# Designing a nanobody against a recombinase zinc beta ribbon domain-containing protein

The target was a recombinase zinc beta ribbon domain-containing protein from Bacillota.

Target sequence: MSLLKGLIYCSKCGKKHKFKKRAKKHTYVCSTYDNYGANHCSRNQINEDEVLWLISGHFNIFEDEIDRSFIQDNISKIIGNPESEEVKVIYKNGEESIYSSSLIIR

Starting nanobody, numbered sequentially along the chain: QVQLVETGGGLVQPGGSLKLSCAASGSDIRFGTMGWYRQAPGKQRELVATMRSPSNIESEDSVKGRFTISRDNAKNTVYLQMNSLKPEDTAVYYCNAIRSGTTVVEYWGQGTQVTVSS

Co-folded model of the target and the binder:
Amino acid sequence: MSLLKGLIYCSKCGKKHKFKKRAKKHTYVCSTYDNYGANHCSRNQINEDEVLWLISGHFNIFEDEIDRSFIQDNISKIIGNPESEEVKVIYKNGEESIYSSSLIIR
Amino acid sequence: QVQLVETGGGLVQPGGSLKLSCAASGSDIRFGTMGWYRQAPGKQRELVATMRSPSNIESEDSVKGRFTISRDNAKNTVYLQMNSLKPEDTAVYYCNAIRSGTTVVEYWGQGTQVTVSS
Repeated sequence: MSLLKGLIYCSKCGKKHKFKKRAKKHTYVCSTYDNYGANHCSRNQINEDEVLWLISGHFNIFEDEIDRSFIQDNISKIIGNPESEEVKVIYKNGEESIYSSSLIIR
Repeated sequence: QVQLVETGGGLVQPGGSLKLSCAASGSDIRFGTMGWYRQAPGKQRELVATMRSPSNIESEDSVKGRFTISRDNAKNTVYLQMNSLKPEDTAVYYCNAIRSGTTVVEYWGQGTQVTVSS
């Protein structure tokens, strides 16, 4: 079950991401790229476990406590920027969290 | 104010083993990506292993199969089990945490010396 389905938008084209299950991983990719290829948009892959890690730290709850109901109650939308490689989570209370792969990898 | 304190370093012969500990305070380690880095004299600090979760572990190729990162959530402590130690493993080992949240913040320990020598 995809926890973030329907919540992730690509900042480049403005369209939603599509859920992709790859082996054990839940990922989301830009629907424009997925439907029409690299000439139309970037893949802009976002990993569900990384977003859940960000949300977990924002609320000080563990990742296994985050279910679809919690997501629906607290998350407004998620924006992936393929140029900056930042992921922004916008919460229903107006707060935001930002994740960048450069901060995690070093 | 997150603090990381490494222990368990020391002098060991080649082929020996050590277990490093990193005790964290000020934040639950489950909200962070925990890591071990090392720095030998005259060299840049390099990644040894990281753990975001038990199923999300990365390690440097030169230590794969010899070093294992693990954690004890109840003790808020991360470990590095080091087996089959070589002189090339001699370095100061640092614990690192990248804490998730509204902003992502990085923390470092003071380091513990590991010396592998005959």

Nothing was measured in the laboratory: all structures and effects on binding were computed predictions.

## CDR3, CDR1 and the helix around target W53

In the first step, the S100→L/T102→S variant was predicted to recognize the target less well than the parent sequence. In the binder's CDR3, S100 had rested against target W53 and hydrogen-bonded to the backbone of W53 and G57, while T102 had hydrogen-bonded to target H58. The variant had no reliable binding pose. Leucine lacks serine's hydroxyl, a plausible cause, but the two substitutions were not separated.

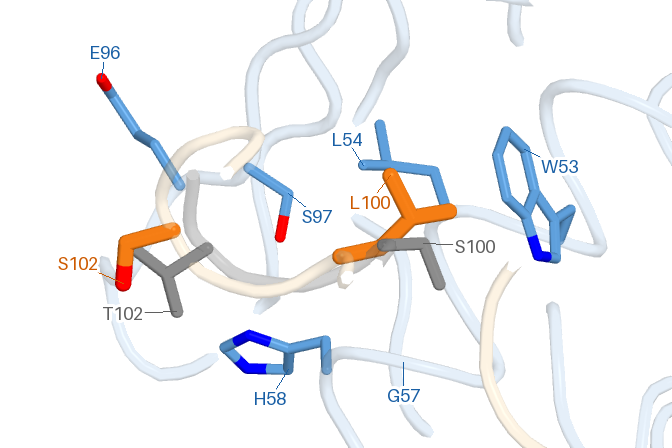
S100→L/T102→S near target W53, G57 and H58, with old side chains in gray, new ones in orange and target residues in blue. Each close-up shows one of several predicted models, with close polar atoms joined by dashes; the text goes by what most predictions agree on, which may be fewer bonds.

Once T33→S/G101→N was made, the binder was expected to grip the target more loosely than the parent sequence. T33 in CDR1 had only grazed target W53, and G101 in CDR3 had lain lightly against target L54, G57, H58 and S97. No dependable complex emerged. Asparagine may have crowded the glycine's place, although the methyl group lost at position 33 could also have mattered.

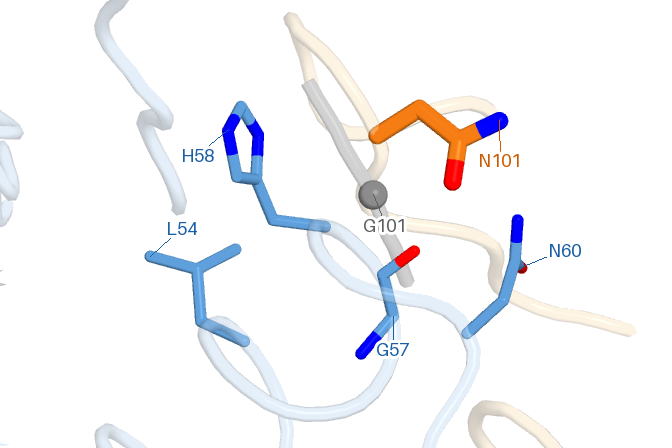
G101→N beside target L54, G57, H58 and N60.

With G32→R, predicted affinity was lower than that of the parent sequence. This CDR1 glycine had just brushed target W53, and the arginine variant could not be placed with confidence. A glycine with few contacts can still matter, because it permits close approach and backbone angles that other residues disfavor.

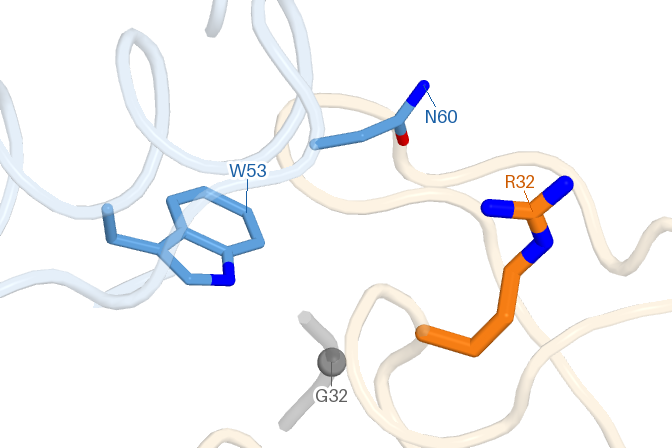
G32→R near target W53 and N60.

Against the target, the modelled T33→S/E106→S form performed worse than the parent sequence, and its pose was uncertain. Binder T33 had made only its marginal contact with target W53, and E106 in CDR3 had no persistent partner on the target. The contacts did not explain this result.

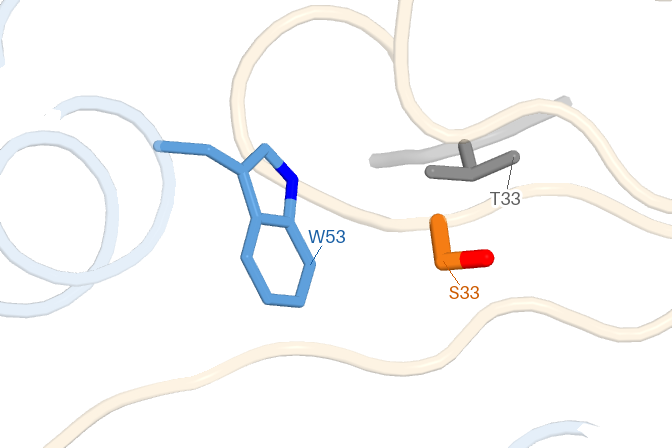
T33→S beside target W53.

## Target F62 and the tip of CDR3

Upon D28→W, the complex was predicted to form less readily than with the parent sequence. D28 in CDR1 had lain against F62, a target loop residue. Tryptophan might have been expected to suit an aromatic neighbor, but no convincing pose was found.

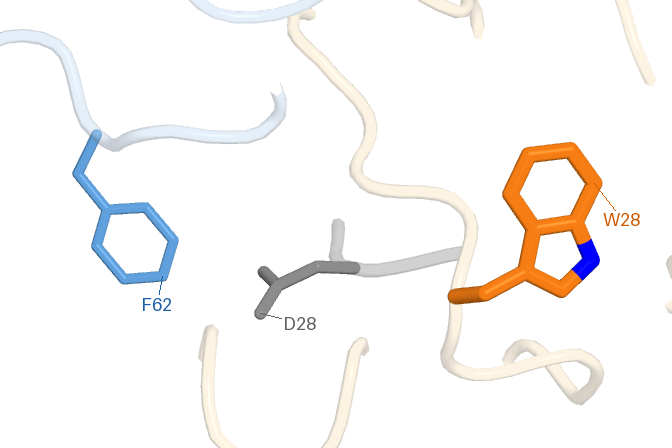
D28→W near target F62, with the variant superimposed on the earlier design's pose.

Applied to the parent sequence, G32→H/S100→P was predicted to be detrimental to binding. Both binder positions had bordered target W53, and the variant had no trustworthy pose. Histidine added bulk in place of a glycine, while proline removed the hydroxyl that had bonded to the target backbone and would also restrict CDR3. Either could have been responsible.

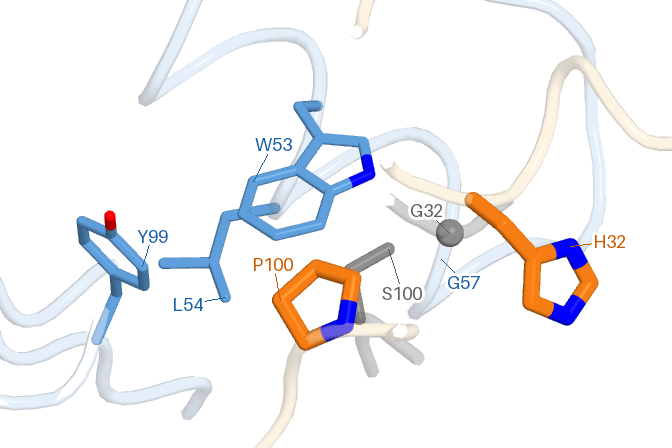
G32→H/S100→P near target W53, L54, G57 and Y99.

In the S100→F/T103→G variant, computed recognition was poorer than in the parent sequence, and the binder's placement was unresolved. Phenylalanine, like leucine and proline, could not replace the side-chain hydrogen bonds from binder S100 to target W53 and G57. Binder T103 had made no lasting contact, but glycine there might have loosened CDR3, so the cause remained ambiguous.

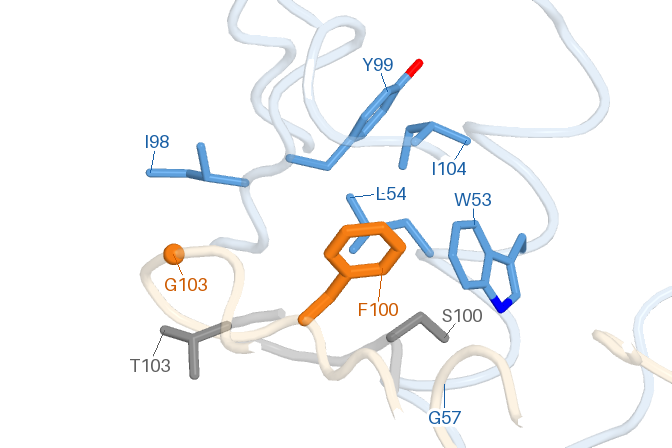
S100→F/T103→G near target W53, L54, G57 and Y99.

With D28→M in place, the binder was predicted to hold the target less tightly than the parent sequence. No reliable pose replaced the one in which binder D28 had met target F62. Since both a flexible and an aromatic hydrophobic residue had fared worse, aspartate's small size or polarity may have supported this arrangement of CDR1.

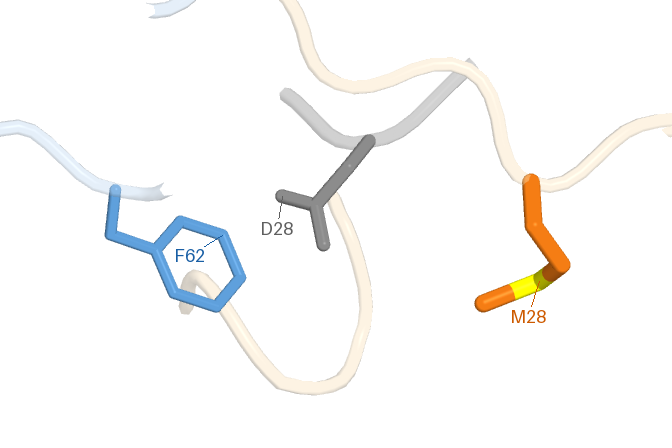
D28→M near target F62, with the variant superimposed on the earlier design's pose.

The G101→S variant's computed affinity was lower than that of the parent sequence. The glycine's light contacts with target L54, G57, H58 and S97 gave way to an uncertain pose. Together with the asparagine variant, this suggested that the CDR3 tip needed glycine's compactness or flexibility. The starting nanobody therefore remained the parent sequence.

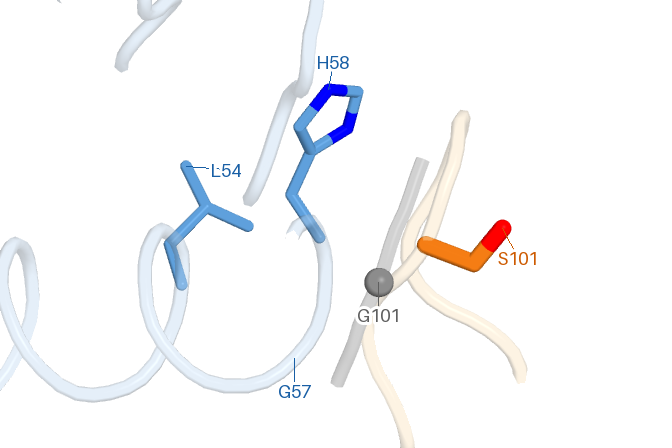
G101→S beside target L54, G57 and H58.

## Binder position 30, CDR2 and CDR3

Against the target, the R30→A form was predicted to perform better than the parent sequence. R30 in CDR1 had leaned on target F62, whereas alanine only skimmed target G57 and N60, and the binder shifted. Binder D28 left target F62, and binder F31 left target S56 and N60. In exchange, the backbone of binder G32 hydrogen-bonded to target W53, and CDR2 residues R52 and S53 settled against target E63 and F62, respectively. Removing the long side chain probably allowed a better overall fit, since alanine itself touched so little. R30→A was carried forward.

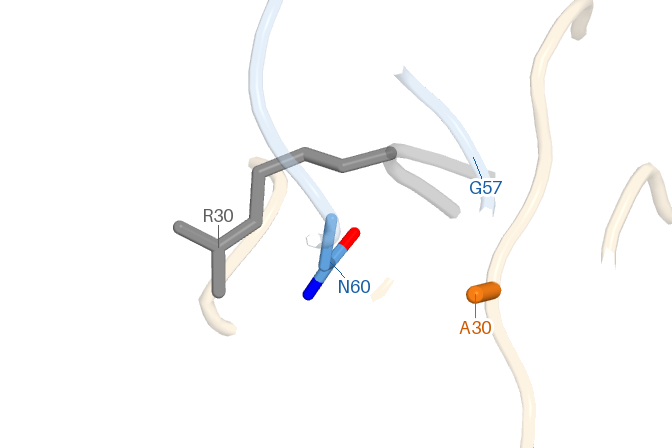
R30→A near target G57 and N60, with the earlier binder superimposed on the variant's pose.

Upon I98→T/E106→D, the modelled complex formed far less readily than with the new parent sequence. In the shifted pose, binder I98 had nestled against target W53, and binder E106 had formed a salt bridge with target R106. The variant had no dependable pose. Threonine offers less hydrophobic surface, and aspartate keeps the charge but shortens its reach, so either substitution could have weakened CDR3's hold.

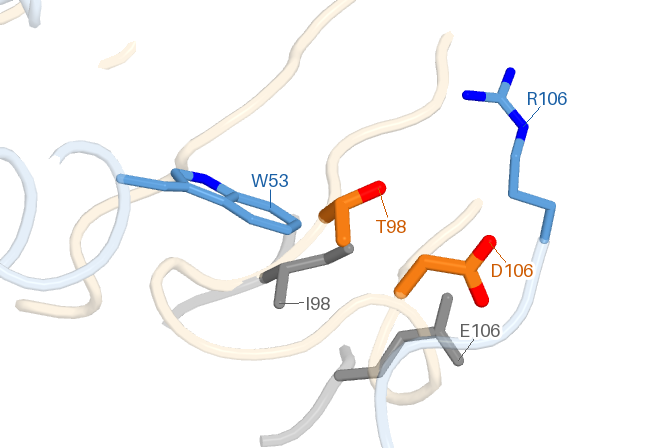
I98→T/E106→D near target W53 and R106.

Applied to the parent sequence, S55→L/S100→R was predicted to be highly beneficial for binding. In CDR2, S55 had hydrogen-bonded to target D64; leucine lay against that residue and bonded to it through its own backbone. In CDR3, S100 had rested on target W53 and L54. Arginine instead extended across target W53, S56 and G57, hydrogen-bonding to S56 and the backbone of W53. Its long hydrocarbon stem and polar tip plausibly suited a helix offering both an aromatic surface and hydrogen-bond acceptors.

The binder moved again. It lost the bonds from its G32 to target W53 and from its R52 to the backbone of target D49, along with R52's packing against target E63. However, binder T33 gained two hydrogen bonds to the backbone of target R106, and binder G101 paired backbone to backbone with target I104. This step could not apportion the credit, and both substitutions joined A30 in the parent sequence.

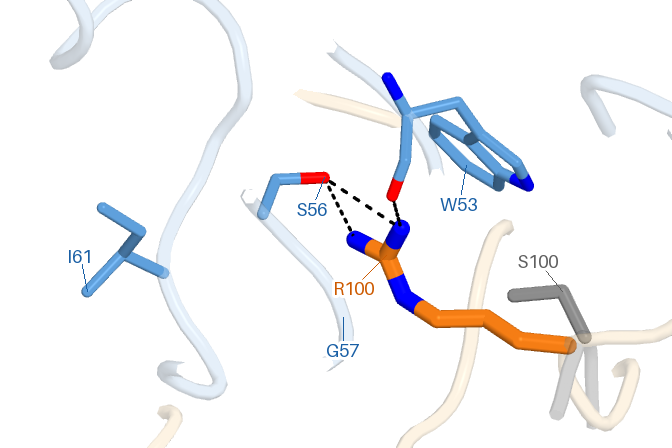
S100→R near target W53, S56, G57 and I61, with the earlier binder superimposed on the variant's pose.

## Contacts with target W53, G57 and R106

In the R100→F variant, predicted recognition was far poorer than in the parent sequence, and no credible pose remained. Phenylalanine could in principle cover target W53, but it could not supply arginine's hydrogen bonds to that residue's backbone or to target S56. Bulk alone was apparently insufficient.

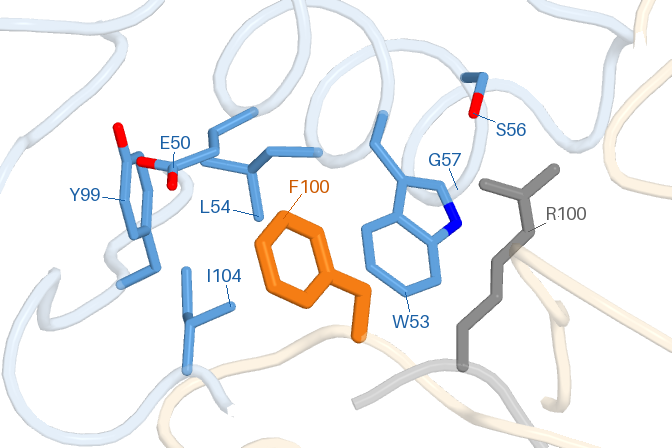
R100→F near target W53, L54, S56 and G57.

Once A30→Q was made, the binder was expected to grip far more loosely than the parent sequence. Where alanine had scarcely reached target G57 and N60, glutamine pressed against G57 and hydrogen-bonded to its backbone. The binder shifted, however, and its framework residue N73 lost a backbone hydrogen bond to target N60. The local gain seemed to have come at the expense of the wider fit.

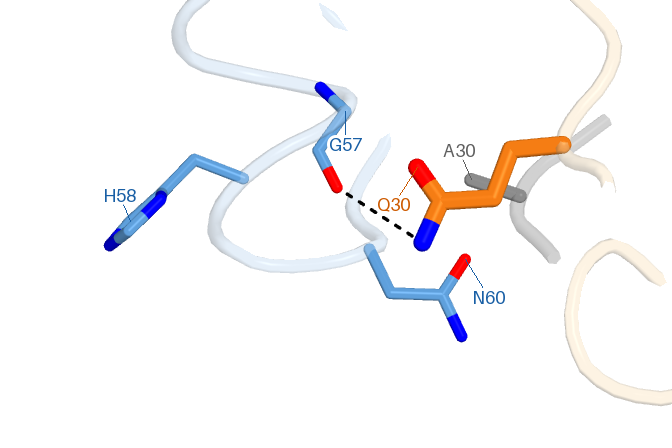
A30→Q beside target G57, H58 and N60.

The G32→Y variant's predicted affinity was far below that of the parent sequence. Binder G32 had lightly touched target W53 and R106, and with tyrosine the pose became unreliable. As with arginine and histidine earlier, a large side chain probably crowded the interface or distorted CDR1.

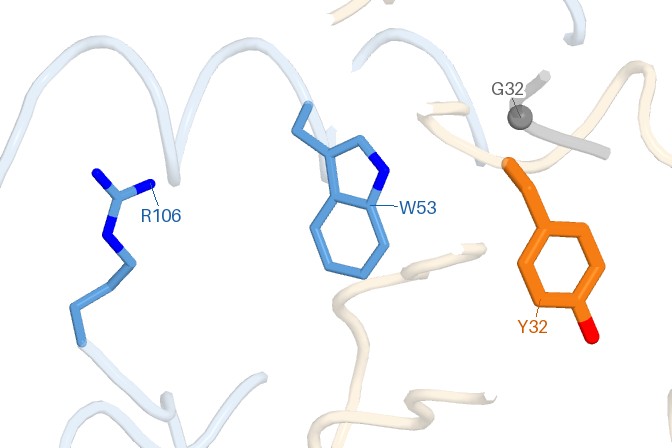
G32→Y near target W53 and R106.

Against the target, the modelled A30→R form performed far worse than the parent sequence. Restoring the original arginine in place of the alanine near target G57 and N60 left no well-defined complex. This agreed with the glutamine result: the arrangement appeared to have little room for a long side chain at binder position 30.

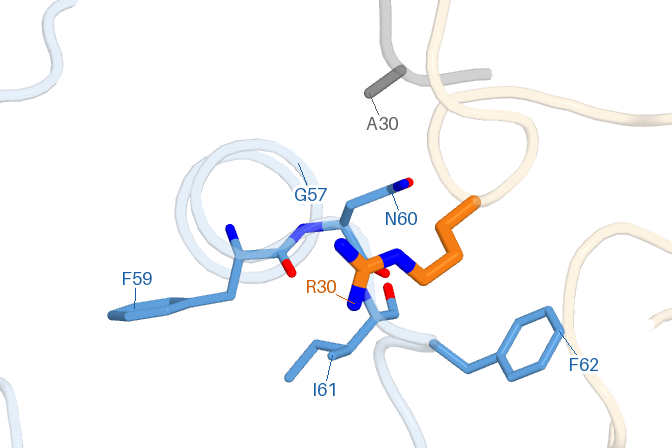
A30→R near target G57, N60 and F62, with the variant superimposed on the earlier design's pose.

Upon R100→S, the complex was predicted to form far less readily than with the parent sequence, and its geometry was uncertain. Serine could form hydrogen bonds but presumably could not span target W53, S56 and G57. Because binder L55 was retained, this reversion isolated the importance of R100. Whether L55 added anything remained untested.

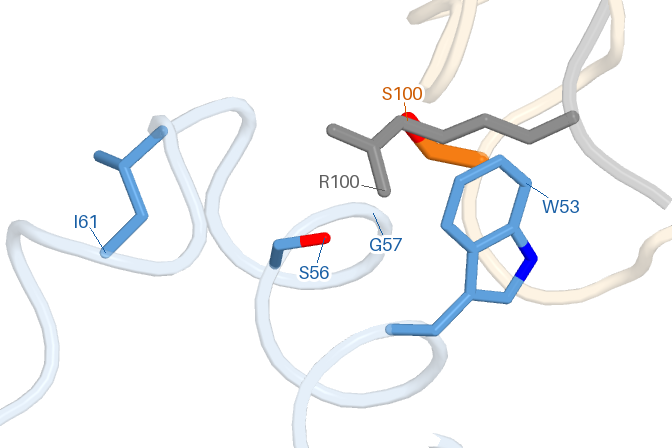
R100→S near target W53, S56, G57 and I61.

Applied to the parent sequence, T33→A was predicted to be severely detrimental to binding. Binder T33 had held the backbone of target R106 through both its own backbone and its hydroxyl. Alanine could offer only the first of these bonds, and no reliable pose was obtained, suggesting that the threonine side chain helped anchor the target's terminal segment.

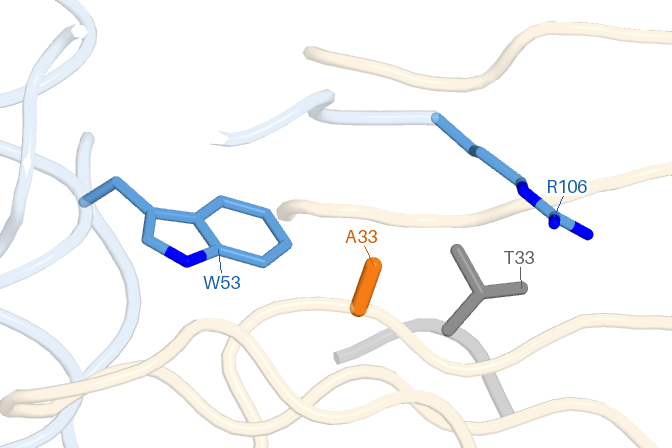
T33→A near target W53 and R106.

## What the target wants from a binder

The best design carried R30→A/S55→L/S100→R. It was predicted to bind far better than the starting nanobody, with a confidently modelled interface.

Final sequence: QVQLVETGGGLVQPGGSLKLSCAASGSDIAFGTMGWYRQAPGKQRELVATMRSPLNIESEDSVKGRFTISRDNAKNTVYLQMNSLKPEDTAVYYCNAIRRGTTVVEYWGQGTQVTVSS

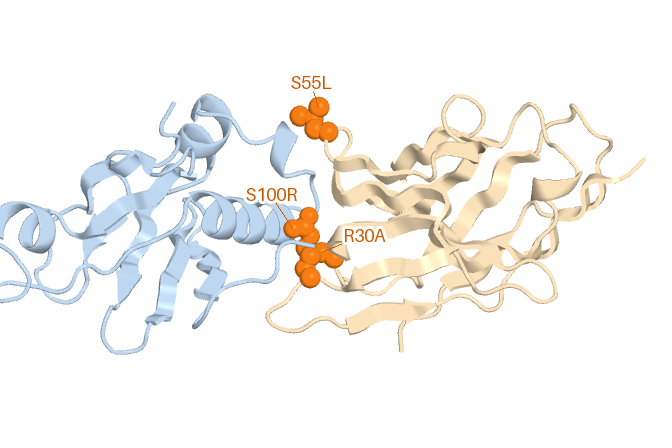
The whole final complex, with the target in pale blue, the binder in pale orange and side chains that differ from the start as orange spheres.

The predictions favored a binder that engaged three neighboring surfaces. On the target helix bearing W53, S56 and G57, they favored arginine at binder position 100, combining reach with hydrogen-bond donors. At the target's terminal segment, they favored threonine at binder position 33 to bond to R106 and glycine at 101 to pair with I104, with binder I98 and V104 providing hydrophobic contact to those two residues, respectively.

The third surface ran from target N60 to D64. Binder M51, S53, P54, R71 and N73 surrounded target F62, and N73 also bonded to target N60. Binder R52 formed a salt bridge with target E63, while binder S53 and the backbone of L55 bonded to target D64. Apart from position 55, these binder residues were never varied, so their roles rested on the modelled structure alone.

The predictions also favored keeping binder positions 30, 32 and 101 small, with alanine at the first and glycine at the other two. They argued against long side chains at 30, bulk at 32, loss of the hydroxyl at 33, a short or purely hydrophobic residue at 100, and shortening I98 and E106 together. An added contact was not enough when it came with a poorer fit across the rest of the interface.